Engineer: The site on elongation factor P hydroxylase is mostly loops, with acidic side chains, aromatic rings and backbone groups close together. How does a nanobody satisfy such mixed chemistry?

The target sequence: MTHQYQQLIELFHQCFYHDYKTRLVAGTDEPYYQPAQTQPAQTQPAQTQPAHTPEDDHQIVFAHGFFASALHEIAHWCIAGEQRRQQFDYGYWYEPDGRSAAQQAEFEHVERKPQALEWLFSLCAGVPFQVSVDNLGGIEVSRNEFTKAVQEQLHHYIINGLPTRAEAFARALADYYQQPWPASTITTWDNI

The starting nanobody: QVQLVETGGGSVQAGDSLTLSCAASERISTFSSIGWYRQVPGKEREPVAALLRRTGRKNYADSVEGRFTISRDNAKNTMYLRMSSLKPEDTAVYYCAAFKRININNTLSYWGQGTQVTVSS

The predicted pose of the binder on its target:
């Protein structure tokens, strides 16, 4: 199978659109999450649903139409609680001159869970995964140490349970892309 | 107003490497993302690689993953695309691009003139 982001969009909507009113959308720049902007309009006439607009739905916007960007943003969305899904979110770790050691440690701590889920999605889609930990302009980082931390988090999820939305999406991916469900073999990943 | 100038294109054999450069007329650290796109005649321009400012995350088209690397040098106001293991399917005009987000619904884009890359079998 080829890995086209349009297929990810279709799978995401099949899993979540009806329950969460959330669309996955390819963007033209940096990713963000836009909550639905439309309030219930008591004065609007009833009509068929031929003219759904982006404002009627929550939107997960991924970067430039890249497949891996979509997986990353879906992973973050799967962790976000209901209150956070009502708020605009365009990123949280921006430092113009790079992150300090303390800021980098916090970034790595917060990113373990979403990147563990992104890794799971990548396995279920049959695509390679690399952690995203680079600190442009800041202190040096250990990609290997962060990868081990993300791997430990994924092992924790496999043993103790996945977030509900993450499991649903991972299973939809594995079924569509005909990949085995990652189980005990994940606990011994040697090449990431 | 913002000018982007690509260099480094050319004709090579399958399996060869090329590095494209893109010099910017203002600081590239001010753009919300920078990237490379390509266009094959008769097809839409497609993204090849991008570097996101807020996270430092690099993204690549599936067809080039593992073979192409985007990078930047802020001191030189230059972004790069290192292309290795080139295939005839990589033949295209390559454009560098830079983006500034004005607000959630409005992003300005700036584009270079393009540089031809031709890969012979």
């Amino acid at each position: 199978m080829t890995h086209q982001y349009q297929q990810l969009i279709e799978l995401f909507h099949q899993c979540f659109y009806h329950d969460y009113k959330t669309r996955l959308v390819a963007g033209t720049d940096e990713p963000y999450y836009q909550p639905a902007q439309t309030q219930p309009a008591q004065t609007q006439p009833a009509q068929t649903q031929p003219a759904h607009t982006p404002e009627d739905d929550h939107q997960i916007v991924f970067a430039h139409g890249f497949f891996a960007s979509a997986l990353h943003e879906i992973a973050h969305w799967c962790i976000a609680g209901e209150q956070r899904r009502q708020q605009f979110d365009y990123g949280y770790w921006y430092e113009p001159d790079g992150r300090s050691a303390a800021q980098q440690a916090e970034f790595e701590h917060v990113e373990r869970k979403p990147q563990a889920l992104e890794w799971l999605f990548s396995l279920c889609a049959g695509v390679p995964f690399q952690v995203s930990v680079d600190n442009l302009g800041g202190i040096e980082v250990s990609r290997n140490e962060f990868t081990k931390a993300v791997q430990e988090q994924l092992h924790h999820y496999i043993i103790n349970g996945l977030p509900t939305r993450a499991e649903a999406f991972a299973r939809a991916l594995a079924d569509y892309y005909q990949q085995p469900w990652p189980a005990s073999t994940i606990t011994t990943w040697d090449n990431i | 107003q913002v000018q982007l100038v690509e260099t480094g294109g050319g004709s090579v054999q399958a399996g060869d490497s090329l590095t494209l450069s893109c010099a910017a007329s203002e600081r590239i650290s001010t753009f919300s993302s920078i990237g490379w796109y390509r266009q094959v005649p008769g097809k839409e321009r497609e993204p090849v690689a991008a570097l996101l400012r807020r996270t430092g995350r690099k993204n690549y088209a599936d067809s080039v993953e593992g073979r192409f690397t985007i990078s930047r040098d802020n001191a030189k106001n230059t972004m790069y695309l290192r292309m290795s293991s080139l295939k005839p399917e990589d033949t295209a005009v390559y454009y560098c691009a830079a983006f500034k987000r004005i607000n959630i619904n409005n992003t300005l884009s700036y584009w270079g003139q393009g540089t031809q890359v031709t890969v012979s079998s």

Analyst: Initially, its CDR1 serines hydrogen-bond to the target's D29, CDR2 reaches from target E30 to H72 and E118, and CDR3 meets the target's Y32, F88 and Y90. Numbering is sequential along each chain, not an antibody scheme. All structures and outcomes here are computed, not measured. Each step is compared with the reference, the best design so far.

Engineer: What happens with L51I and R54K, both in CDR2?

Analyst: Predicted binding is stronger, and this becomes the reference. Binder position 51 loses its contact with target L136. The lysine gives up arginine's salt bridge to target E30, but keeps hydrogen bonds to the target's P31 and Y90 backbone and pairs its own backbone with target Y94. Lysine may fit this loop better, though neither swap is isolated.

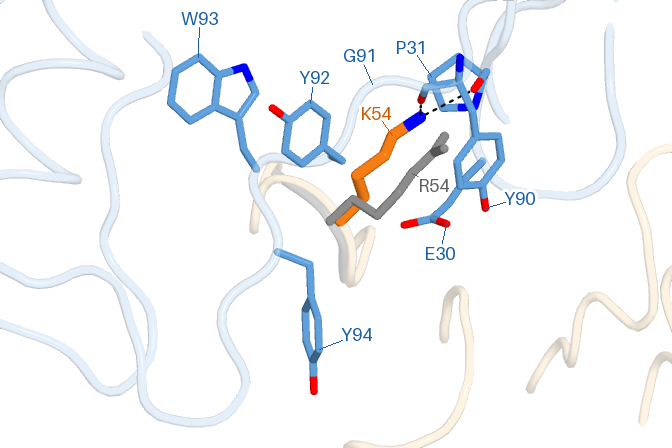
R54K near target E30, P31, Y90 and Y94, with the old side chain gray, the new one orange and target residues blue. Dashes in these pictures mark polar contacts in a single prediction; some don't hold up in repeat predictions, and the text doesn't count them.

Engineer: And T107V with S109E, in CDR3?

Analyst: Computed binding goes up, so both are carried forward. Valine replaces threonine's hydroxyl with a methyl and still rests against target D29, while the glutamate only grazes target T28. Elsewhere, binder T55 gains contacts with target Y92 and R99, and binder K54 loses its backbone pairing with target Y94. These mixed shifts leave the cause unclear.

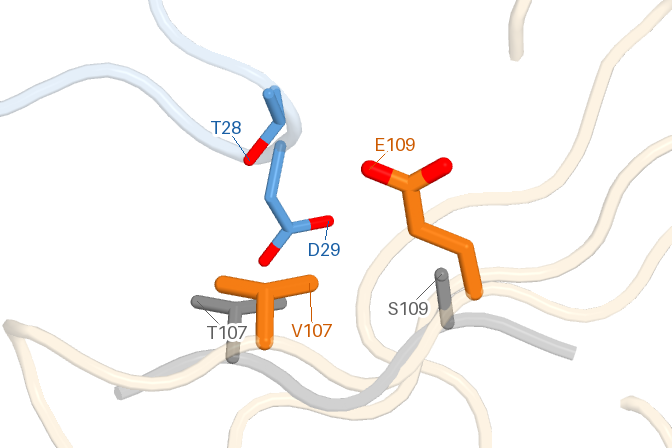
T107V and S109E with target T28 and D29.

Engineer: What about N59M in CDR2?

Analyst: Predicted binding is about the same, and the reference stays. Asparagine lies against target F66; methionine keeps that contact and extends to the target's A68 and S69. Touching more surface brings no evident benefit here.

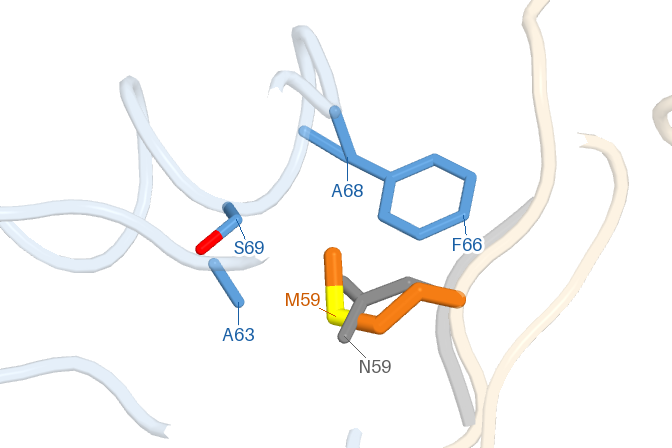
N59M with target F66, A68 and S69.

Engineer: Suppose S32R in CDR1 comes with K54G.

Analyst: The pair is strongly disfavored by the calculation, which gives no reliable bound arrangement. In the reference, binder S32 hydrogen-bonds to target D29, and binder K54 engages the target's E30, P31 and Y90. Arginine may crowd the first site while glycine empties the second, but their effects cannot be separated.

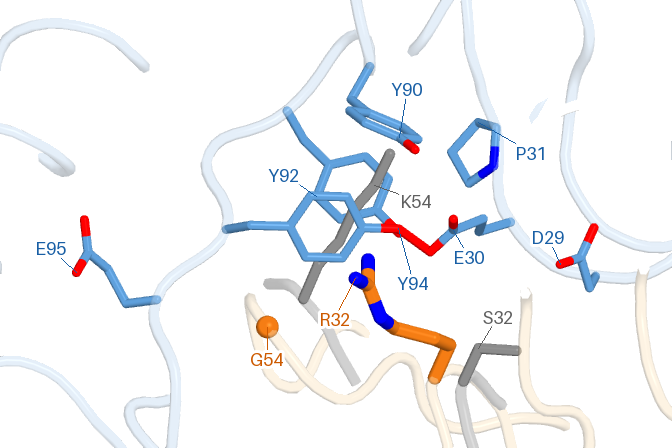
S32R and K54G with target D29, E30, P31 and Y90.

Engineer: How do L52M in CDR2 and F99L in CDR3 fare?

Analyst: Computed binding drops sharply. Methionine touches the same target residues as the old leucine: E30, P31 and A63. Binder position 99 moves from target H64 to D29, and binder T55 loses its backbone bond to target R99. Removing a ring from beside the histidine could matter, as could methionine's flexibility.

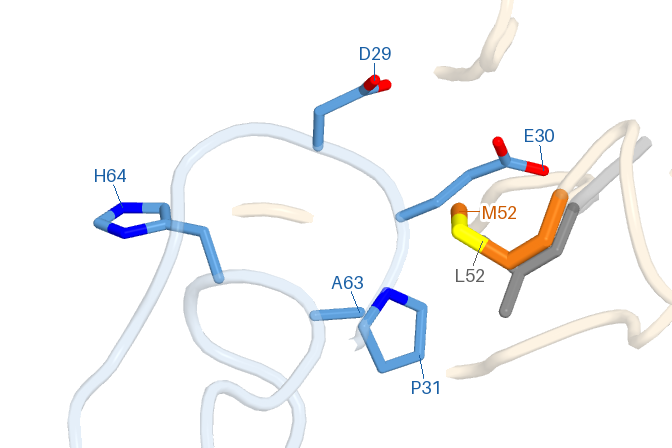
L52M with target E30, P31 and A63.

Engineer: Take A50N with G56D, both in CDR2.

Analyst: That design is much less likely to bind, by the model. Binder position 50 stays against target F66. Where glycine merely brushed the target's D134 and L136, aspartate contacts both and hydrogen-bonds to the L136 backbone. However, binder S33 loses its bond to target H64, and binder T55 its bond to target R99. Placing an acid beside an acid may be costly, or the new amide may suit F66 poorly.

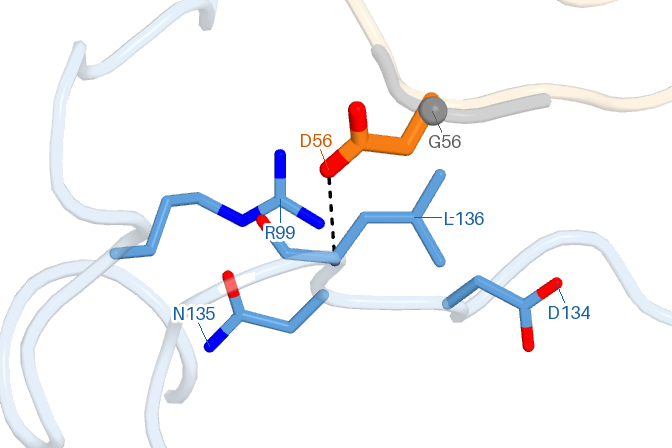
G56D with target R99, D134 and L136.

Engineer: What does T55D do in CDR2?

Analyst: It is expected to enhance affinity, and joins the reference. The residue keeps its backbone bond to target R99 and shifts from target Y92 to W93. Next door, binder K54 now pairs backbone to backbone with the target's W93 and Y94. Aspartate plausibly settles the loop for that pairing. Its charge may also suit R99, although no salt bridge appears.

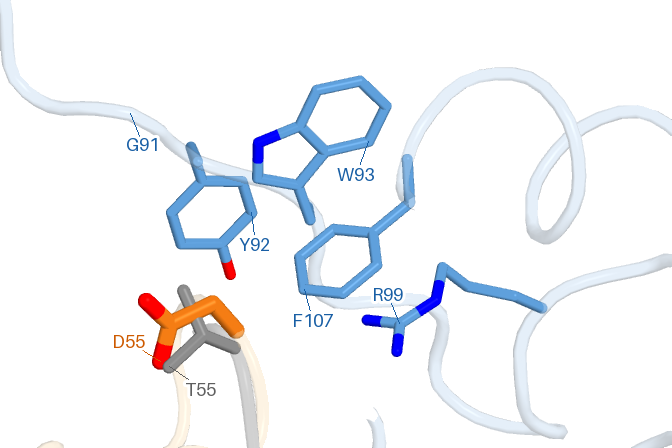
T55D with target Y92, W93 and R99.

Engineer: And K54W beside it?

Analyst: Predicted binding is far weaker, with no trustworthy placement of the nanobody. Lysine lies along the target's E30, P31, Y90 and Y92 and hydrogen-bonds to backbone there. A rigid indole probably cannot follow the path of that slender chain, and it lacks the charged tip.

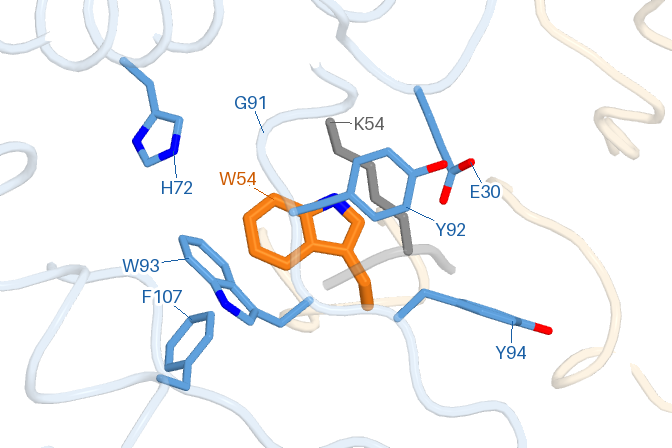
K54W with target E30, Y92, W93 and Y94.

Engineer: What comes of N59S?

Analyst: Computed binding goes down. Serine keeps the contact with target F66 and adds a hydrogen bond to target S69, while binder P47 loses touch with target H64. Since methionine was tolerated, serine may simply be too small; the new bond does not compensate.

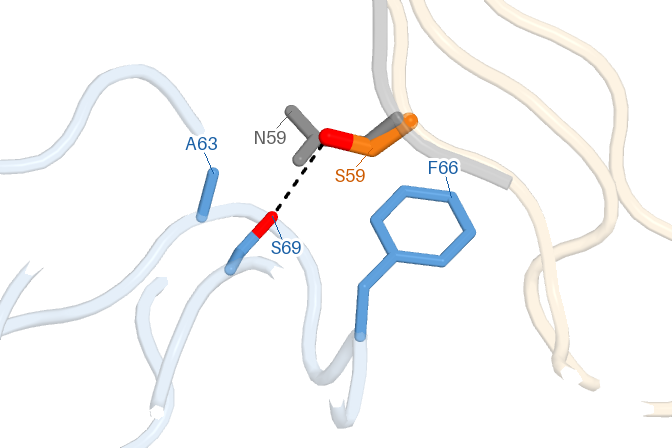
N59S with target F66 and S69.

Engineer: How about K54G alone?

Analyst: The calculation disfavors it heavily. Of the lysine's contacts, glycine retains only the backbone pairing with target Y94. Binder S33 also loses its hydrogen bonds to target D29, and a new salt bridge from binder R53 to target E30 fails to offset the losses. The lysine seems to help position its neighbours too.

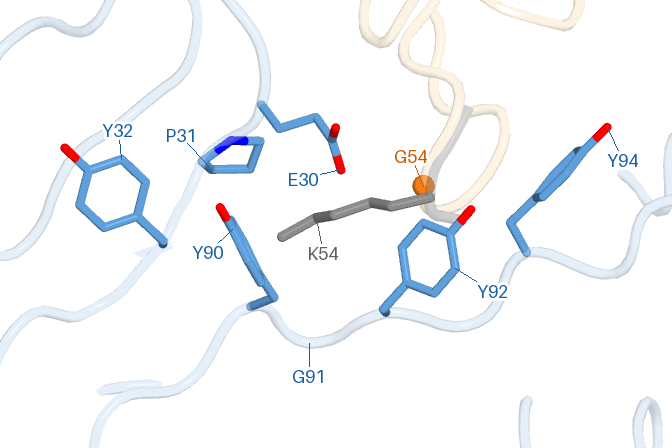
K54G with target E30, P31, Y90 and Y94.

Engineer: What follows from S32H in CDR1?

Analyst: It is expected to reduce affinity greatly. Histidine still touches target E30 but loses serine's hydrogen bond to target D29, and binder S33 loses its bonds to D29 as well. A larger side chain probably keeps CDR1 from approaching that aspartate properly.

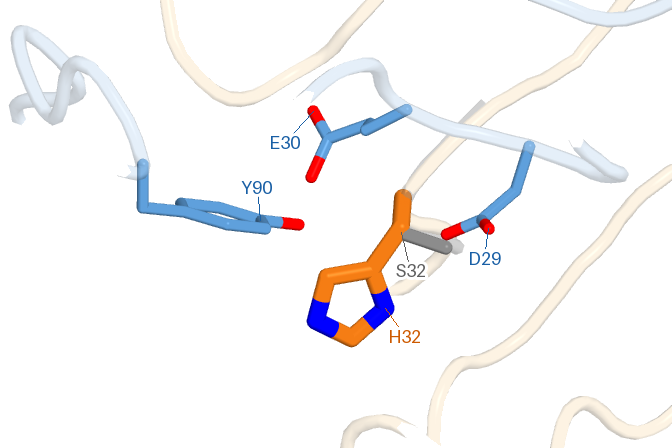
S32H with target D29 and E30.

Engineer: Consider V107R in CDR3.

Analyst: Predicted binding is much weaker. Arginine remains against target D29, without a salt bridge, and adds a hydrogen bond to target T28. Meanwhile, binder R101 loses its bond to the target's E30 backbone, and binder E65 leaves target P128. The long side chain may disturb the seating that compact valine allows.

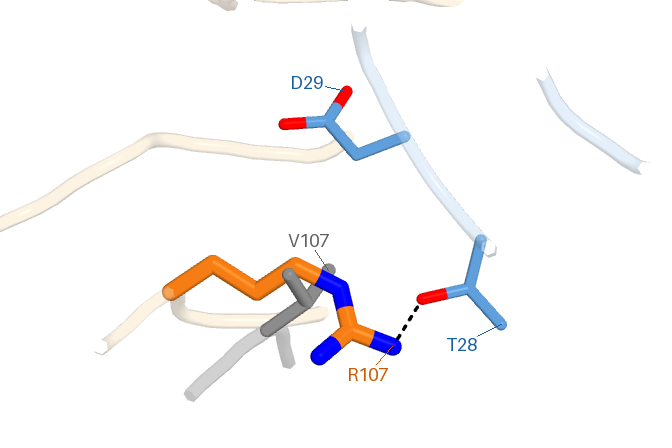
V107R with target T28 and D29.

Engineer: What of I51V together with F99Y?

Analyst: Computed binding is essentially unchanged, so neither is kept. Isoleucine touches target L136 in the current reference, and the shorter valine loses that contact. Tyrosine meets the target's D29 and H64 just as phenylalanine does. Both conservative swaps seem tolerated, unless their effects cancel.

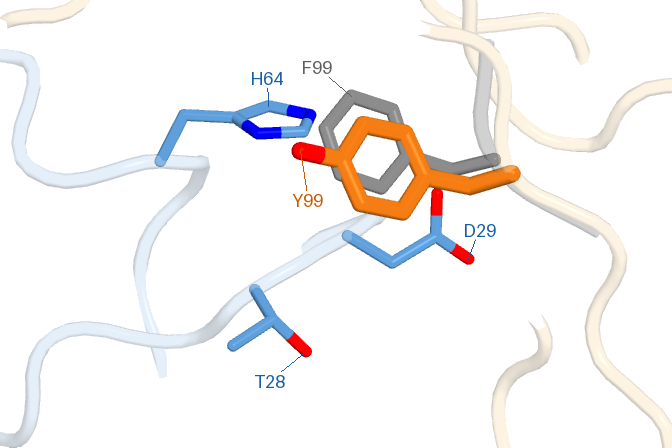
F99Y with target D29 and H64.

Engineer: And R53G with D55W, in CDR2?

Analyst: Together they are strongly disfavored by the calculation. Glycine loses the arginine's backbone bond to target E30 and its contact with target Y94. Tryptophan spreads across the target's H72, W93, Y94, F107 and E111, but loses the backbone bond to target R99. Binder S33 and K54 also lose bonds to target D29 and E30, respectively. Either swap could be unseating the loop.

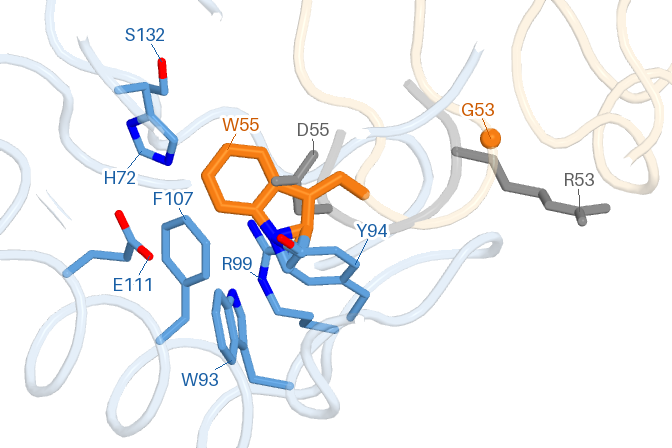
R53G and D55W with target H72, W93, Y94, R99 and F107.

Engineer: What does R57A do in that loop?

Analyst: Computed binding falls steeply. Arginine forms a salt bridge with target E118 and hydrogen-bonds to target H72 and the target's A68 backbone. Alanine makes no lasting contact, and binder K54 and D55 both lose their hold on target W93. The arginine's reach and charge appear to anchor this side of CDR2.

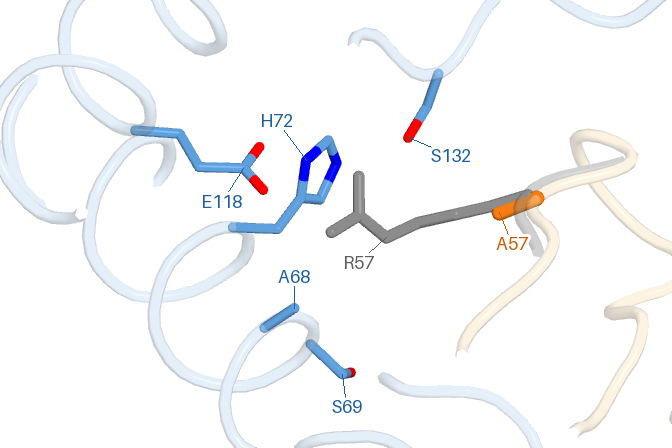
R57A with target A68, H72 and E118.

Engineer: How does D55Y fare with F99Q?

Analyst: By the model, this design is far less likely to bind. Tyrosine trades the aspartate's contacts with target W93 and R99 for target H72. Glutamine still touches the target's D29 and H64, but without an aromatic face, and binder S33 loses its backbone bond to D29. Either change may contribute.

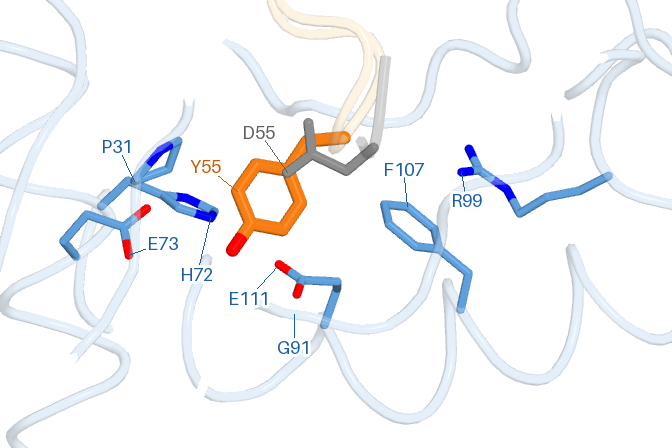
D55Y with target H72 and R99.

Engineer: And D55F by itself?

Analyst: Predicted binding is far weaker. The ring meets the target's Y92 and F107 in place of W93, and the backbone bond to target R99 disappears. Binder K54 also loses its backbone pairing with target W93 and Y94. This suggests that aromatic bulk here disrupts the loop, even among aromatic neighbours.

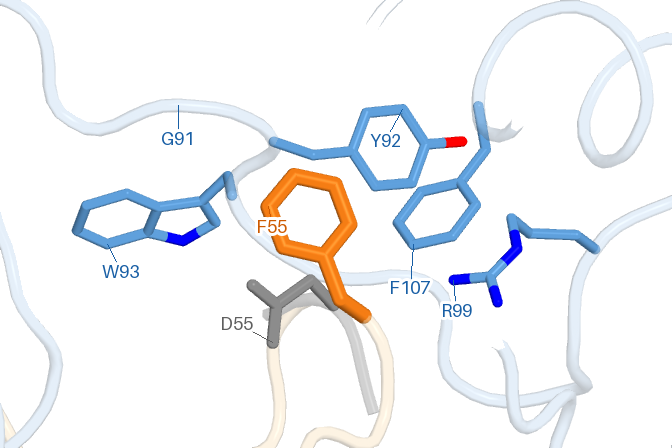
D55F with target Y92, W93, R99 and F107.

Engineer: Which design comes out best overall?

Analyst: The one carrying L51I, R54K, T55D, T107V and S109E. Its predicted binding is far stronger than the start's, and its interface is modelled with confidence.

Its sequence: QVQLVETGGGSVQAGDSLTLSCAASERISTFSSIGWYRQVPGKEREPVAAILRKDGRKNYADSVEGRFTISRDNAKNTMYLRMSSLKPEDTAVYYCAAFKRININNVLEYWGQGTQVTVSS

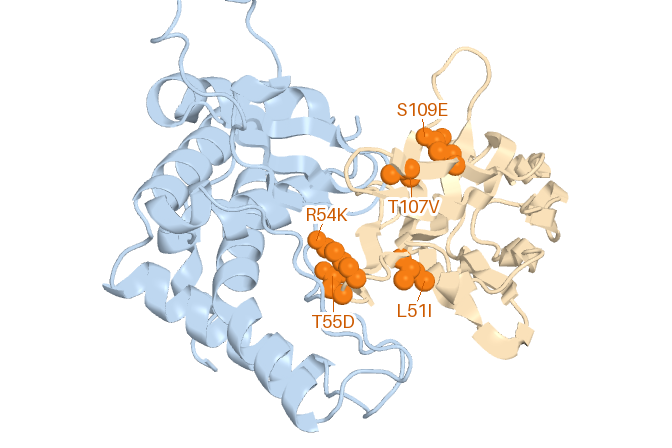
The whole final complex, with the target pale blue, the binder pale orange and side chains that differ from the start as orange spheres.

Engineer: So what does this target want from a binder?

Analyst: The predictions favor an interface centred on CDR2. Binder position 54 needs a slender, positive side chain, with lysine in the best design, against the target's E30, P31 and Y90. A small aspartate at 55 supports backbone pairing with target W93 and Y94, and arginine at 57 reaches target H72 and E118. Around target D29, the model prefers serine at binder position 32, intact hydrogen bonds from binder S33, and a compact residue such as valine at 107. An aromatic ring at binder position 99, beside target H64, looks advisable, though that evidence comes only from paired swaps. Binder position 59 accepts asparagine or methionine against target F66 better than serine.

The calculations argue against bulk at binder positions 32 and 107, aromatic rings at 54 and 55, and stripping the side chain from 54 or 57. Added contacts are not expected to help when they come at the expense of the hydrogen bonds that seat the loops.